Designing an antibody Fv against an OST-HTH/LOTUS domain-containing protein

The target is an OST-HTH/LOTUS domain-containing protein from Clostridium porci.

Target sequence, possibly a single domain: MSKSEIEREITRIIHDNNGVVDNLSIIHDELRKSHPSFDVKQYGFSRISSFIRSFGTFKIKDNVVQLK

Starting Fv, with VH and VL each numbered sequentially: VH: EVQLVQSGAEVKKPGESLRISCKGSGYSFTISAISWVRQMPGKGLEWMGRIYPRNSKINYSPSFQGHVTLSADKSISTAYLQWSSLKASDTAIYYCARNKPRSSLILESWGQGTLVTVSS VL: DIQMTQSPSSLSASVGDRVTITCRASQSIEDNLNWYQQKPGKAPKLLIYAADKLQSGVPSRFSGRLSGTDFTLTISSLQPEDFATYYCQQYWSYPGTFGQGTKVEIK

Predicted starting complex, target first:
Amino acid sequence: MSKSEIEREITRIIHDNNGVVDNLSIIHDELRKSHPSFDVKQYGFSRISSFIRSFGTFKIKDNVVQLK
Amino acid sequence: EVQLVQSGAEVKKPGESLRISCKGSGYSFTISAISWVRQMPGKGLEWMGRIYPRNSKINYSPSFQGHVTLSADKSISTAYLQWSSLKASDTAIYYCARNKPRSSLILESWGQGTLVTVSS
Amino acid sequence: DIQMTQSPSSLSASVGDRVTITCRASQSIEDNLNWYQQKPGKAPKLLIYAADKLQSGVPSRFSGRLSGTDFTLTISSLQPEDFATYYCQQYWSYPGTFGQGTKVEIK
């Protein structure tokens, strides 16, 4: 899946959680559920938190994820 | 100053119901989740669950799901931990703790604890 | 559930000693780890969150570090008020599991 498709999917997950996702692991689990082969290593990252930050549109603080 | 003041110690028998309370002050009660943590005599800490008072959303630890009920009354800034039927193994100190604002489980402020003793 | 294994279970130390306590997660939790201090008869107190961030009002002799799934709490120069039990807690996913604790006693 493309980076732009992943970005839209993460945005959808955030909206489905009323703008605030309580745990980063929720996003990880939802992405893996819909795309079982999803792995951030395929995009050059060791952590999903770094991958999500790389889009520039998301904020992660204390394991909580929301749009900037 | 943030304070969490818990209800007093309880002595109960197996099968009895109980509700203990945690009253928050010094912050906007609805901006942070309240967690409950059990400490059995001589043992470590166990996270039981949390409630977010704004919308009453609850996350339970699987170990406590179905055994306890979390609730909150926003109008008096109070969270509750409740058993419908206590067991002797429920003997412990129970802490409430306020999550750091906009955090999932960073337990920033703690109540003084409530000792619950359940014995025949 | 994510298991958090602390070591040692207890240690004895003198005032002024450097103390290191470790906590190992059973899987990756990135930096989603808290450290708490609990004195006898008292509620726990948050010391460190996000593995290495010092909570407001906590003395700078406390520090945290992570390497992979191994996390350490260090007290650079132990003070009389630091004799307590220390707990780690992961917050990567629910339930937010604690380690079993490390008791730091006076030698």

All structures and outcomes here are computed predictions, with no laboratory measurement behind them.

Problem. VL Glu30, in CDR-L1, lies against target Arg47 and hydrogen-bonds to the backbone of target Ile48 and Ser49 and to the Ser49 side chain. Evaluate the effect of VL Glu30→Ala on predicted affinity.

Solution. Predicted affinity decreases sharply, so the starting Fv remains the working design. The mutant cannot be placed reliably on the target. Alanine has no carboxylate to accept those hydrogen bonds, which suggests that they help anchor the binder.

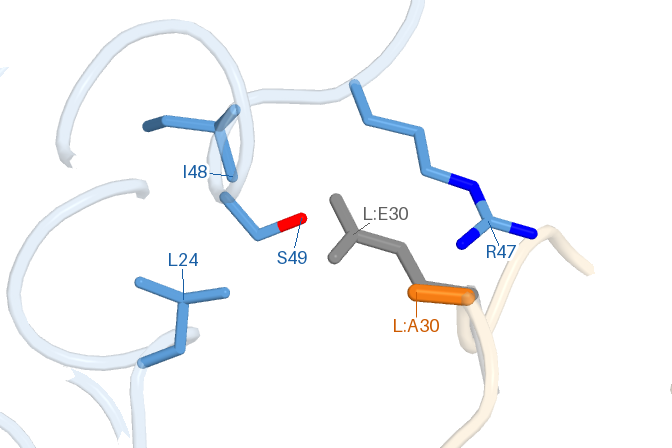
VL Glu30→Ala laid onto the earlier pose, with the old side chain gray, the new one orange, and target Leu24, Arg47, Ile48 and Ser49 blue. These views use one predicted model apiece and draw its polar contacts as dashes; the text counts only contacts that most of the models share.

Problem. VL Trp92, in CDR-L3, rests on the target's helical Leu24 and Ser25, and its backbone hydrogen-bonds to target Ser25 and Asn63. Would the VL Trp92→Leu mutant be expected to bind less well than the working design?

Solution. Yes, much weaker binding is predicted, and no dependable arrangement of the complex emerges. Leucine is hydrophobic too, but probably cannot cover the helix as the broad indole ring does.

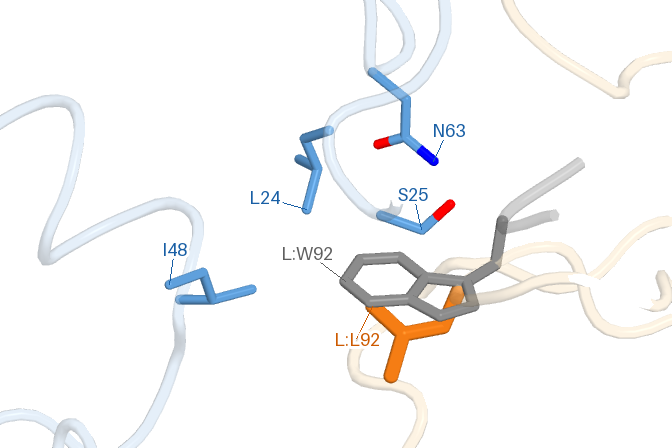
VL Trp92→Leu with target Leu24, Ser25, Ile48 and Asn63.

Problem. VH Ile106, in CDR-H3, sits against Asp62 in a target loop. Estimate whether VH Ile106→Val improves, impairs or maintains predicted binding.

Solution. It severely impairs predicted binding, leaving the modelled complex uncertain. Valine is only one carbon smaller, so the fit here may depend on isoleucine's full reach.

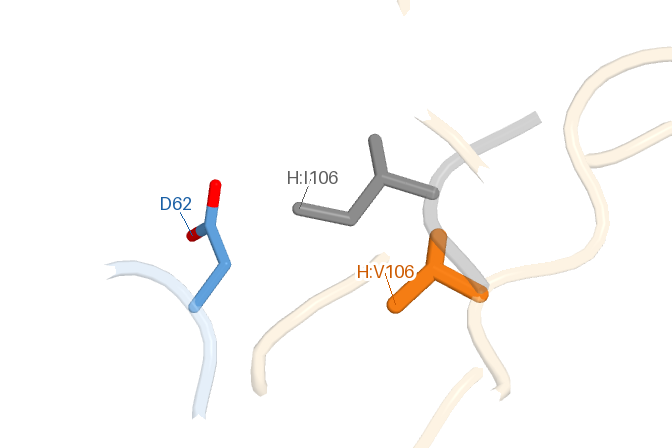
VH Ile106→Val beside target Asp62.

Problem. VL Glu30 meets the target along Arg47, Ile48 and Ser49. Evaluate the effect of a large aromatic replacement, VL Glu30→Trp, on predicted affinity.

Solution. Predicted affinity falls steeply, and the new contacts cannot be assigned with confidence. Tryptophan can stack against arginine, but any such benefit apparently fails to replace glutamate's hydrogen bonds and negative charge.

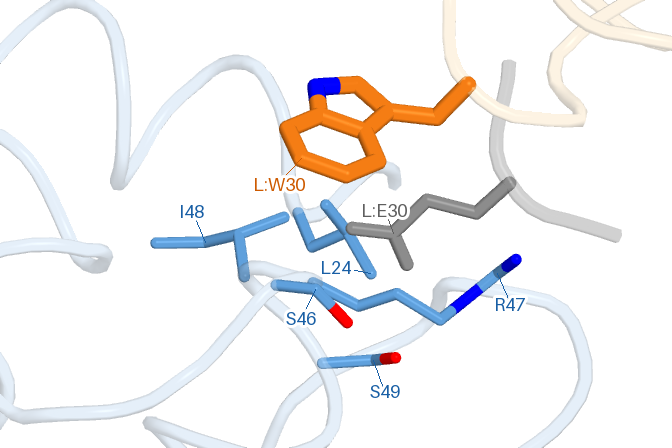
VL Glu30→Trp with target Leu24, Ser46, Arg47, Ile48 and Ser49.

Problem. VH Ser103, in CDR-H3, only grazes target Asp62 and Val64. Would the VH Ser103→Gly mutant be expected to bind less well than the working design?

Solution. Yes, far weaker binding is predicted, with no trustworthy placement on the target. Serine's faint contacts do not explain so large a loss. Glycine may make the loop too flexible to hold its neighbors in position.

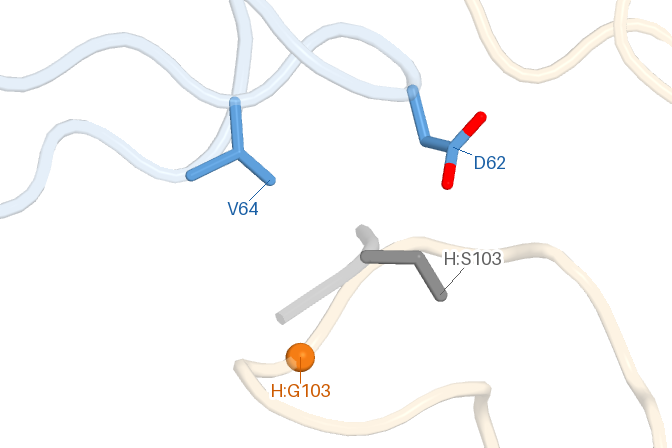
VH Ser103→Gly laid onto the earlier pose, with target Asp62 and Val64.

Problem. VL Tyr49, a framework residue, makes only glancing contact with target Asp62. Estimate whether VL Tyr49→Arg improves, impairs or maintains predicted binding.

Solution. It is predicted to improve binding, and the edit enters the working design. VL Arg49 forms a salt bridge with target Asp62. VH Lys100 now pairs with that aspartate too, although it comes near the like charge of target Lys61. Surrounding the acidic side chain with positive partners plausibly outweighs that repulsion.

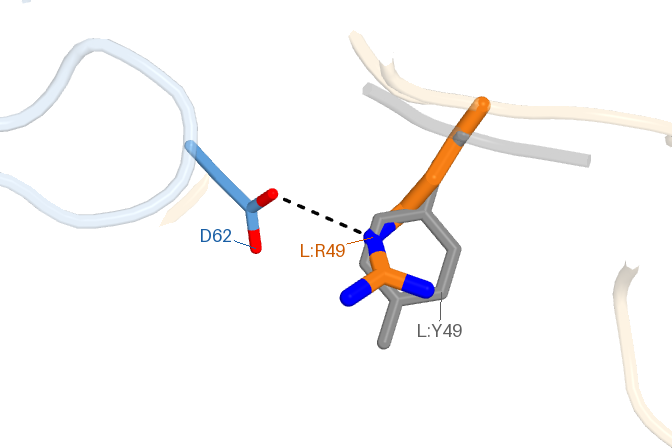
VL Tyr49→Arg beside target Asp62.

Problem. VL Asn32, in CDR-L1, leans on the target's loop residue Asn63. Evaluate the effect of VL Asn32→Leu on predicted affinity.

Solution. Predicted affinity decreases, and the edit is dropped. Leucine still touches target Asn63, but the backbone of VL Trp92 loses its hydrogen bond to that residue. A nonpolar side chain seems to disturb this polar cluster.

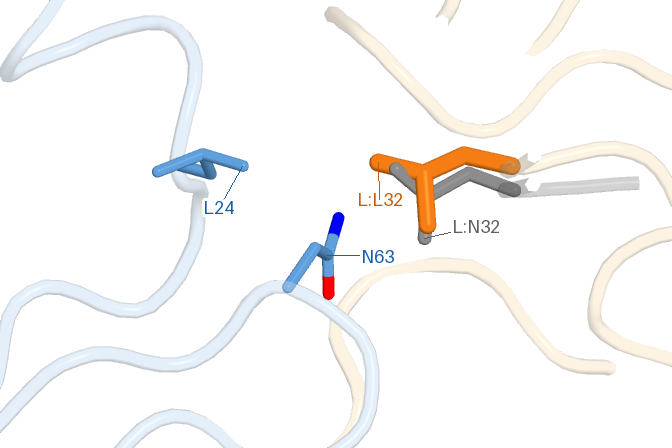
VL Asn32→Leu with target Leu24 and Asn63.

Problem. VL Tyr91, in CDR-L3, presses against target Asp62 and Asn63, and its backbone hydrogen-bonds to the latter. Would the VL Tyr91→Ile mutant be expected to bind less well than the working design?

Solution. No, much better binding is predicted, and the working design now carries VL Tyr49→Arg/Tyr91→Ile. Isoleucine keeps the backbone bond but gives up the ring's packing. VL Asn32 gains a hydrogen bond to target Asn63, and VL Tyr94 settles against target Asp22, which loses its salt bridge with VH Arg50. Removing the bulky ring may let neighboring residues seat better.

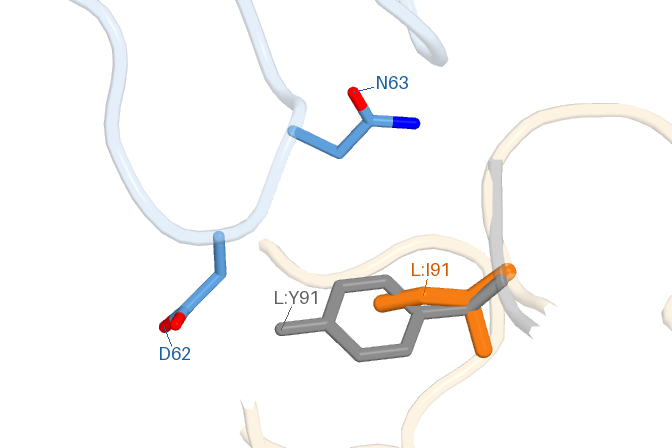
VL Tyr91→Ile with target Asp62 and Asn63.

Problem. VL Arg49 forms a salt bridge with target Asp62. Estimate whether VL Arg49→Lys improves, impairs or maintains predicted binding.

Solution. It is expected to impair binding greatly, so arginine stays. Lysine keeps the bridge, but CDR-H3 contacts shift. VH Lys100 leaves target Asp62 and Lys61, and VH Ser104 loses its bond to the target Asp22 backbone. VH Pro101, Arg102 and Ser103 instead reach target Asp62, Val20 and Asp22, respectively. Arginine's longer, forked side chain may support an arrangement that charge alone cannot.

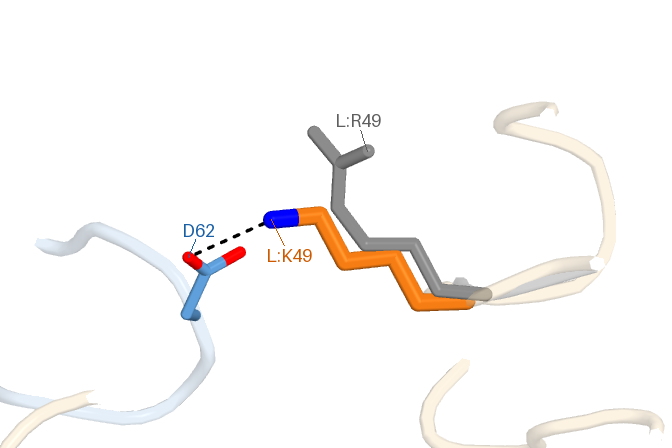
VL Arg49→Lys beside target Asp62.

Problem. VL Ser93, in CDR-L3, lightly brushes target Asn23 and Ser25. Evaluate the effect of VL Ser93→Asp on predicted affinity.

Solution. Predicted affinity decreases. The aspartate packs against target Ser25 and hydrogen-bonds to it, but also lies close to target Asp29. Repulsion between the two acids probably costs more than the new bond supplies.

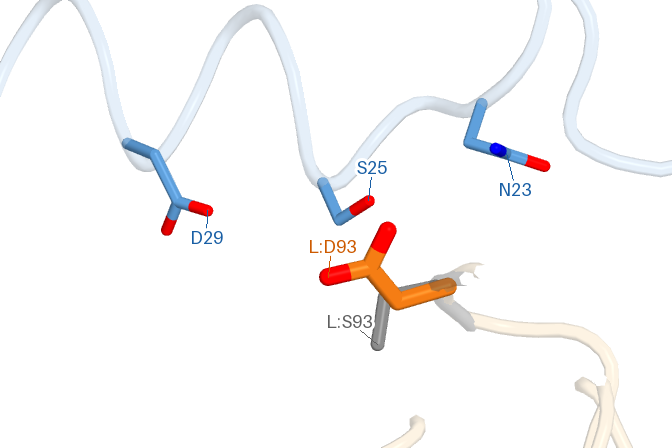
VL Ser93→Asp with target Asn23, Ser25 and Asp29.

Problem. VL Asn32 now both touches target Asn63 and hydrogen-bonds to it. Would the VL Asn32→His mutant be expected to bind less well than the working design?

Solution. Yes, much weaker binding is expected. Histidine preserves both interactions, yet VL Tyr94 loses its hydrogen bond and packing with target Asp22. VH Arg50 regains its bridge to that aspartate, and VL Trp92 reaches target Ile48. The larger ring may nudge the interface into a poorer fit.

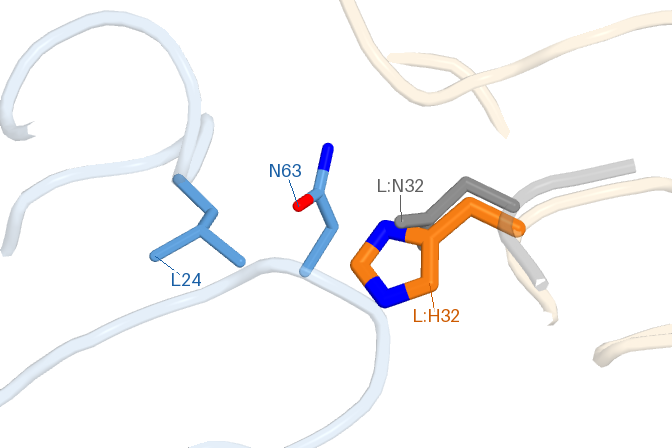
VL Asn32→His with target Leu24 and Asn63.

Problem. VL Glu30 still lies along target Arg47 and hydrogen-bonds to target Ile48 and Ser49. Estimate whether VL Glu30→Tyr improves, impairs or maintains predicted binding.

Solution. It is predicted to impair binding severely, and no convincing complex emerges. With alanine and tryptophan faring similarly, the missing carboxylate is a likelier cause than size. Such a group suits the exposed backbone amides typical of a helix's first turn.

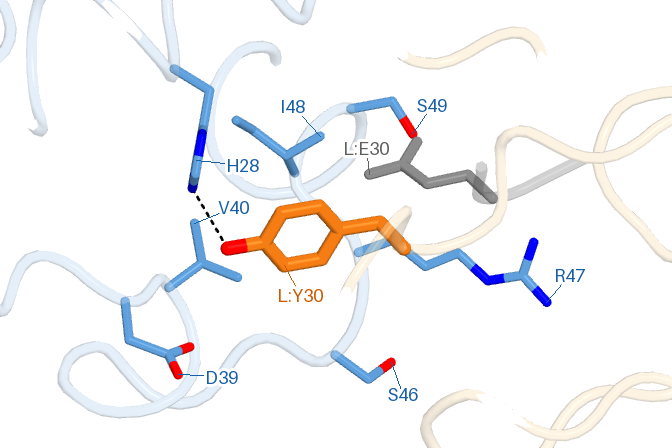
VL Glu30→Tyr with target residues including His28, Arg47, Ile48 and Ser49.

Problem. VL Asp52, in CDR-L2, has no consistent contact with the target. Evaluate the effect of VL Asp52→Ser on predicted affinity.

Solution. There is no discernible effect on predicted affinity, and the working design keeps aspartate. Serine makes no lasting contact either, which probably explains why removing the charge matters so little.

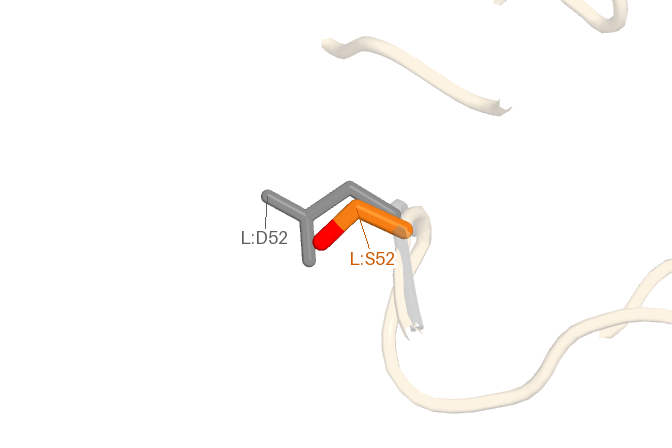
VL Asp52→Ser, with no target residue near enough to draw.

Problem. VH Lys100, in CDR-H3, forms a salt bridge with target Asp62 while lying near target Lys61. Would the VH Lys100→Tyr mutant be expected to bind less well than the working design?

Solution. Yes, far weaker binding is predicted. Tyrosine finds no stable partner, VH Lys57 loses its bridge to target Asp22, and VH Ser104 loses contacts with target Asp22 and Asn23. VL Trp92 gains contacts with target Asn23 and Ile48, apparently too little to compensate. The lysine's salt bridge seems worth the nearby like charge.

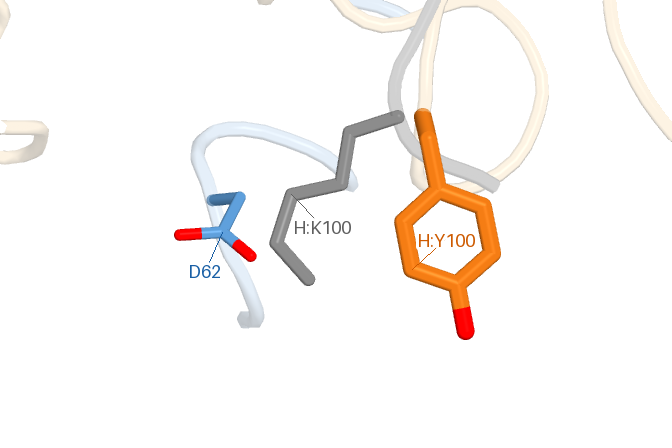
VH Lys100→Tyr beside target Asp62.

Problem. VH Lys57, in CDR-H2, makes a salt bridge with the target's loop residue Asp22. Estimate whether VH Lys57→Tyr improves, impairs or maintains predicted binding.

Solution. It greatly impairs predicted binding. Tyrosine does not engage the target steadily, VL Tyr94 shifts its packing from target Asp22 to Asn23, and VL Asn32 loses its hydrogen bond to target Asn63. VH Arg50 takes over the salt bridge, so it appears to matter which position supplies the charge.

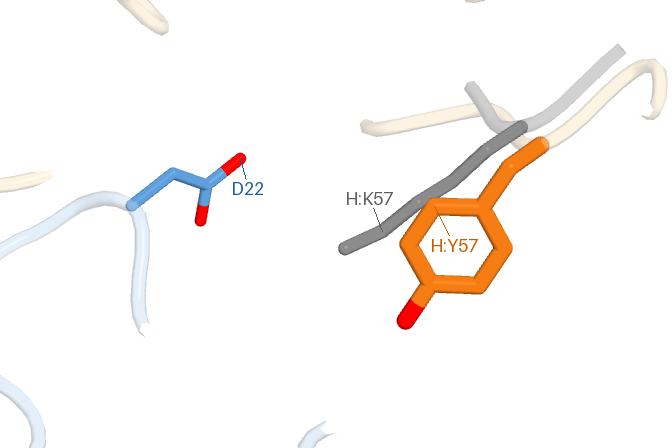
VH Lys57→Tyr beside target Asp22.

Problem. VL Asp31, in CDR-L1, just reaches target Arg47. Evaluate the effect of VL Asp31→Tyr on predicted affinity.

Solution. Predicted affinity drops sharply, even though tyrosine lies against target Arg47. Aspartate may offer a longer-range attraction to the arginine that a neutral ring cannot replace, but the contacts alone do not settle the cause.

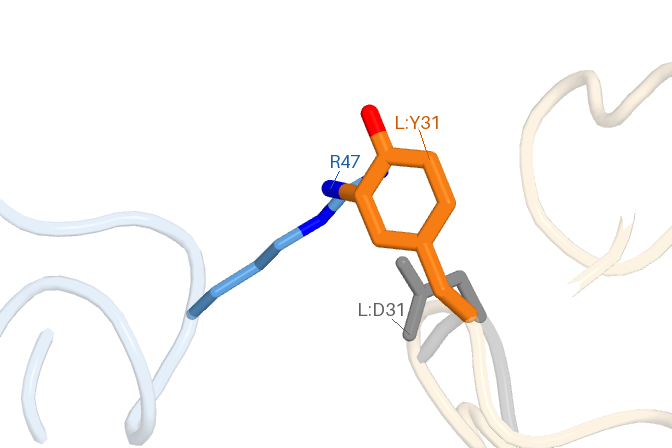
VL Asp31→Tyr beside target Arg47.

Problem. VH Ser103 now only skims Val64, on a target strand. Would the VH Ser103→Leu mutant be expected to bind less well than the working design?

Solution. Yes, much weaker binding is expected. Leucine settles on target Asp22, while neighboring VH Ser104 loses both its packing there and its hydrogen bond to that residue's backbone. Together with the glycine result, this suggests that serine preserves the loop's shape, adding neither bulk nor excess flexibility.

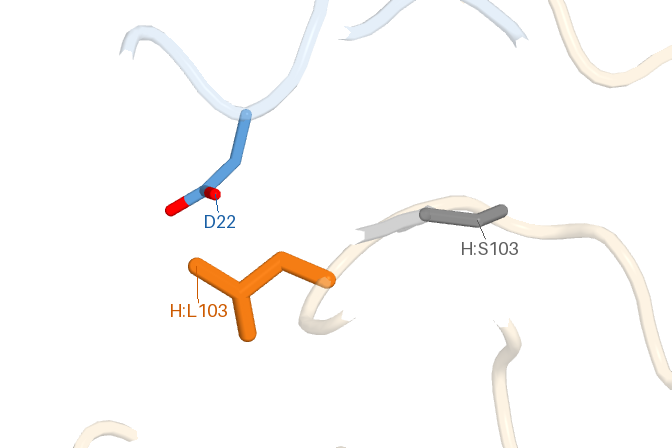
VH Ser103→Leu beside target Asp22, with the old binder laid onto the new pose.

Problem. VL Ile91 hydrogen-bonds through its backbone to target Asn63. Estimate whether VL Ile91→Pro improves, impairs or maintains predicted binding.

Solution. It is predicted to impair binding severely. The backbone bond survives, and VL Trp92 gains one to target Asn23. However, VL Asn32 loses its hydrogen bond to target Asn63, VL Tyr94 stops packing against target Asp22, and the VH Arg50 bridge returns. Proline's rigid ring may distort CDR-L3, undoing the fit that isoleucine allows.

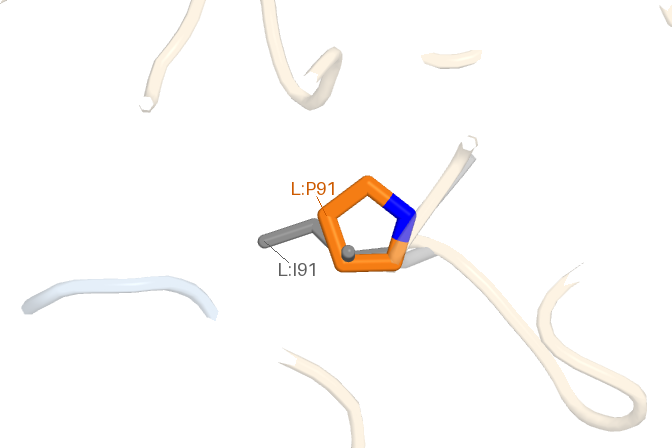
VL Ile91→Pro, with no target residue near enough to draw.

The best design overall is VL Tyr49→Arg/Tyr91→Ile. It is predicted to bind far better than the starting Fv, although its modelled interface carries only moderate confidence.

Final sequences: VH: EVQLVQSGAEVKKPGESLRISCKGSGYSFTISAISWVRQMPGKGLEWMGRIYPRNSKINYSPSFQGHVTLSADKSISTAYLQWSSLKASDTAIYYCARNKPRSSLILESWGQGTLVTVSS VL: DIQMTQSPSSLSASVGDRVTITCRASQSIEDNLNWYQQKPGKAPKLLIRAADKLQSGVPSRFSGRLSGTDFTLTISSLQPEDFATYYCQQIWSYPGTFGQGTKVEIK

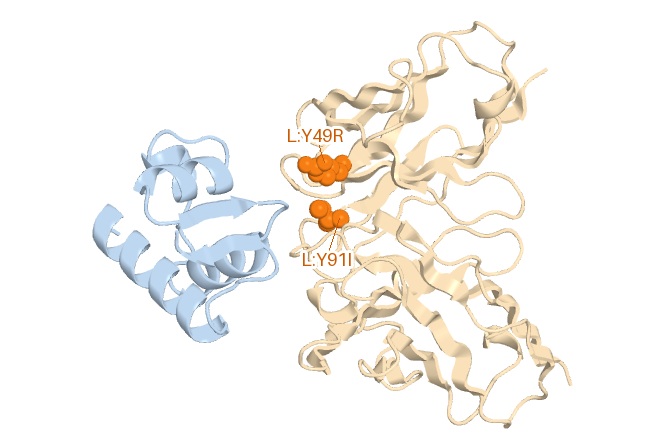
The whole final complex, with the target pale blue, the binder pale orange, and the VL Arg49 and Ile91 side chains as orange spheres.

Against this target, the predictions favor well-placed positive charges facing its loop aspartates: VL Arg49 and VH Lys100 for target Asp62, and VH Lys57 for target Asp22. Tyrosine does worse at all three positions, and lysine is no substitute at VL 49. Around target Arg47 to Ser49, they favor acids, with VL Glu30 accepting hydrogen bonds and VL Asp31 alongside.

They also favor a close fit: the broad ring of VL Trp92 on target Leu24 and Ser25, the full length of VH Ile106 on target Asp62, and the small amide of VL Asn32 at target Asn63, with aliphatic isoleucine at VL 91. The hydroxyl-bearing VH Ser104 and VL Tyr94 contact target Asp22, though neither is tested directly. The predictions argue against trimming the packing side chains at VL 92 and VH 106, enlarging VL 32, placing an acid near target Asp29, using tyrosine or proline at VL 91, and giving VH 103 more bulk or flexibility.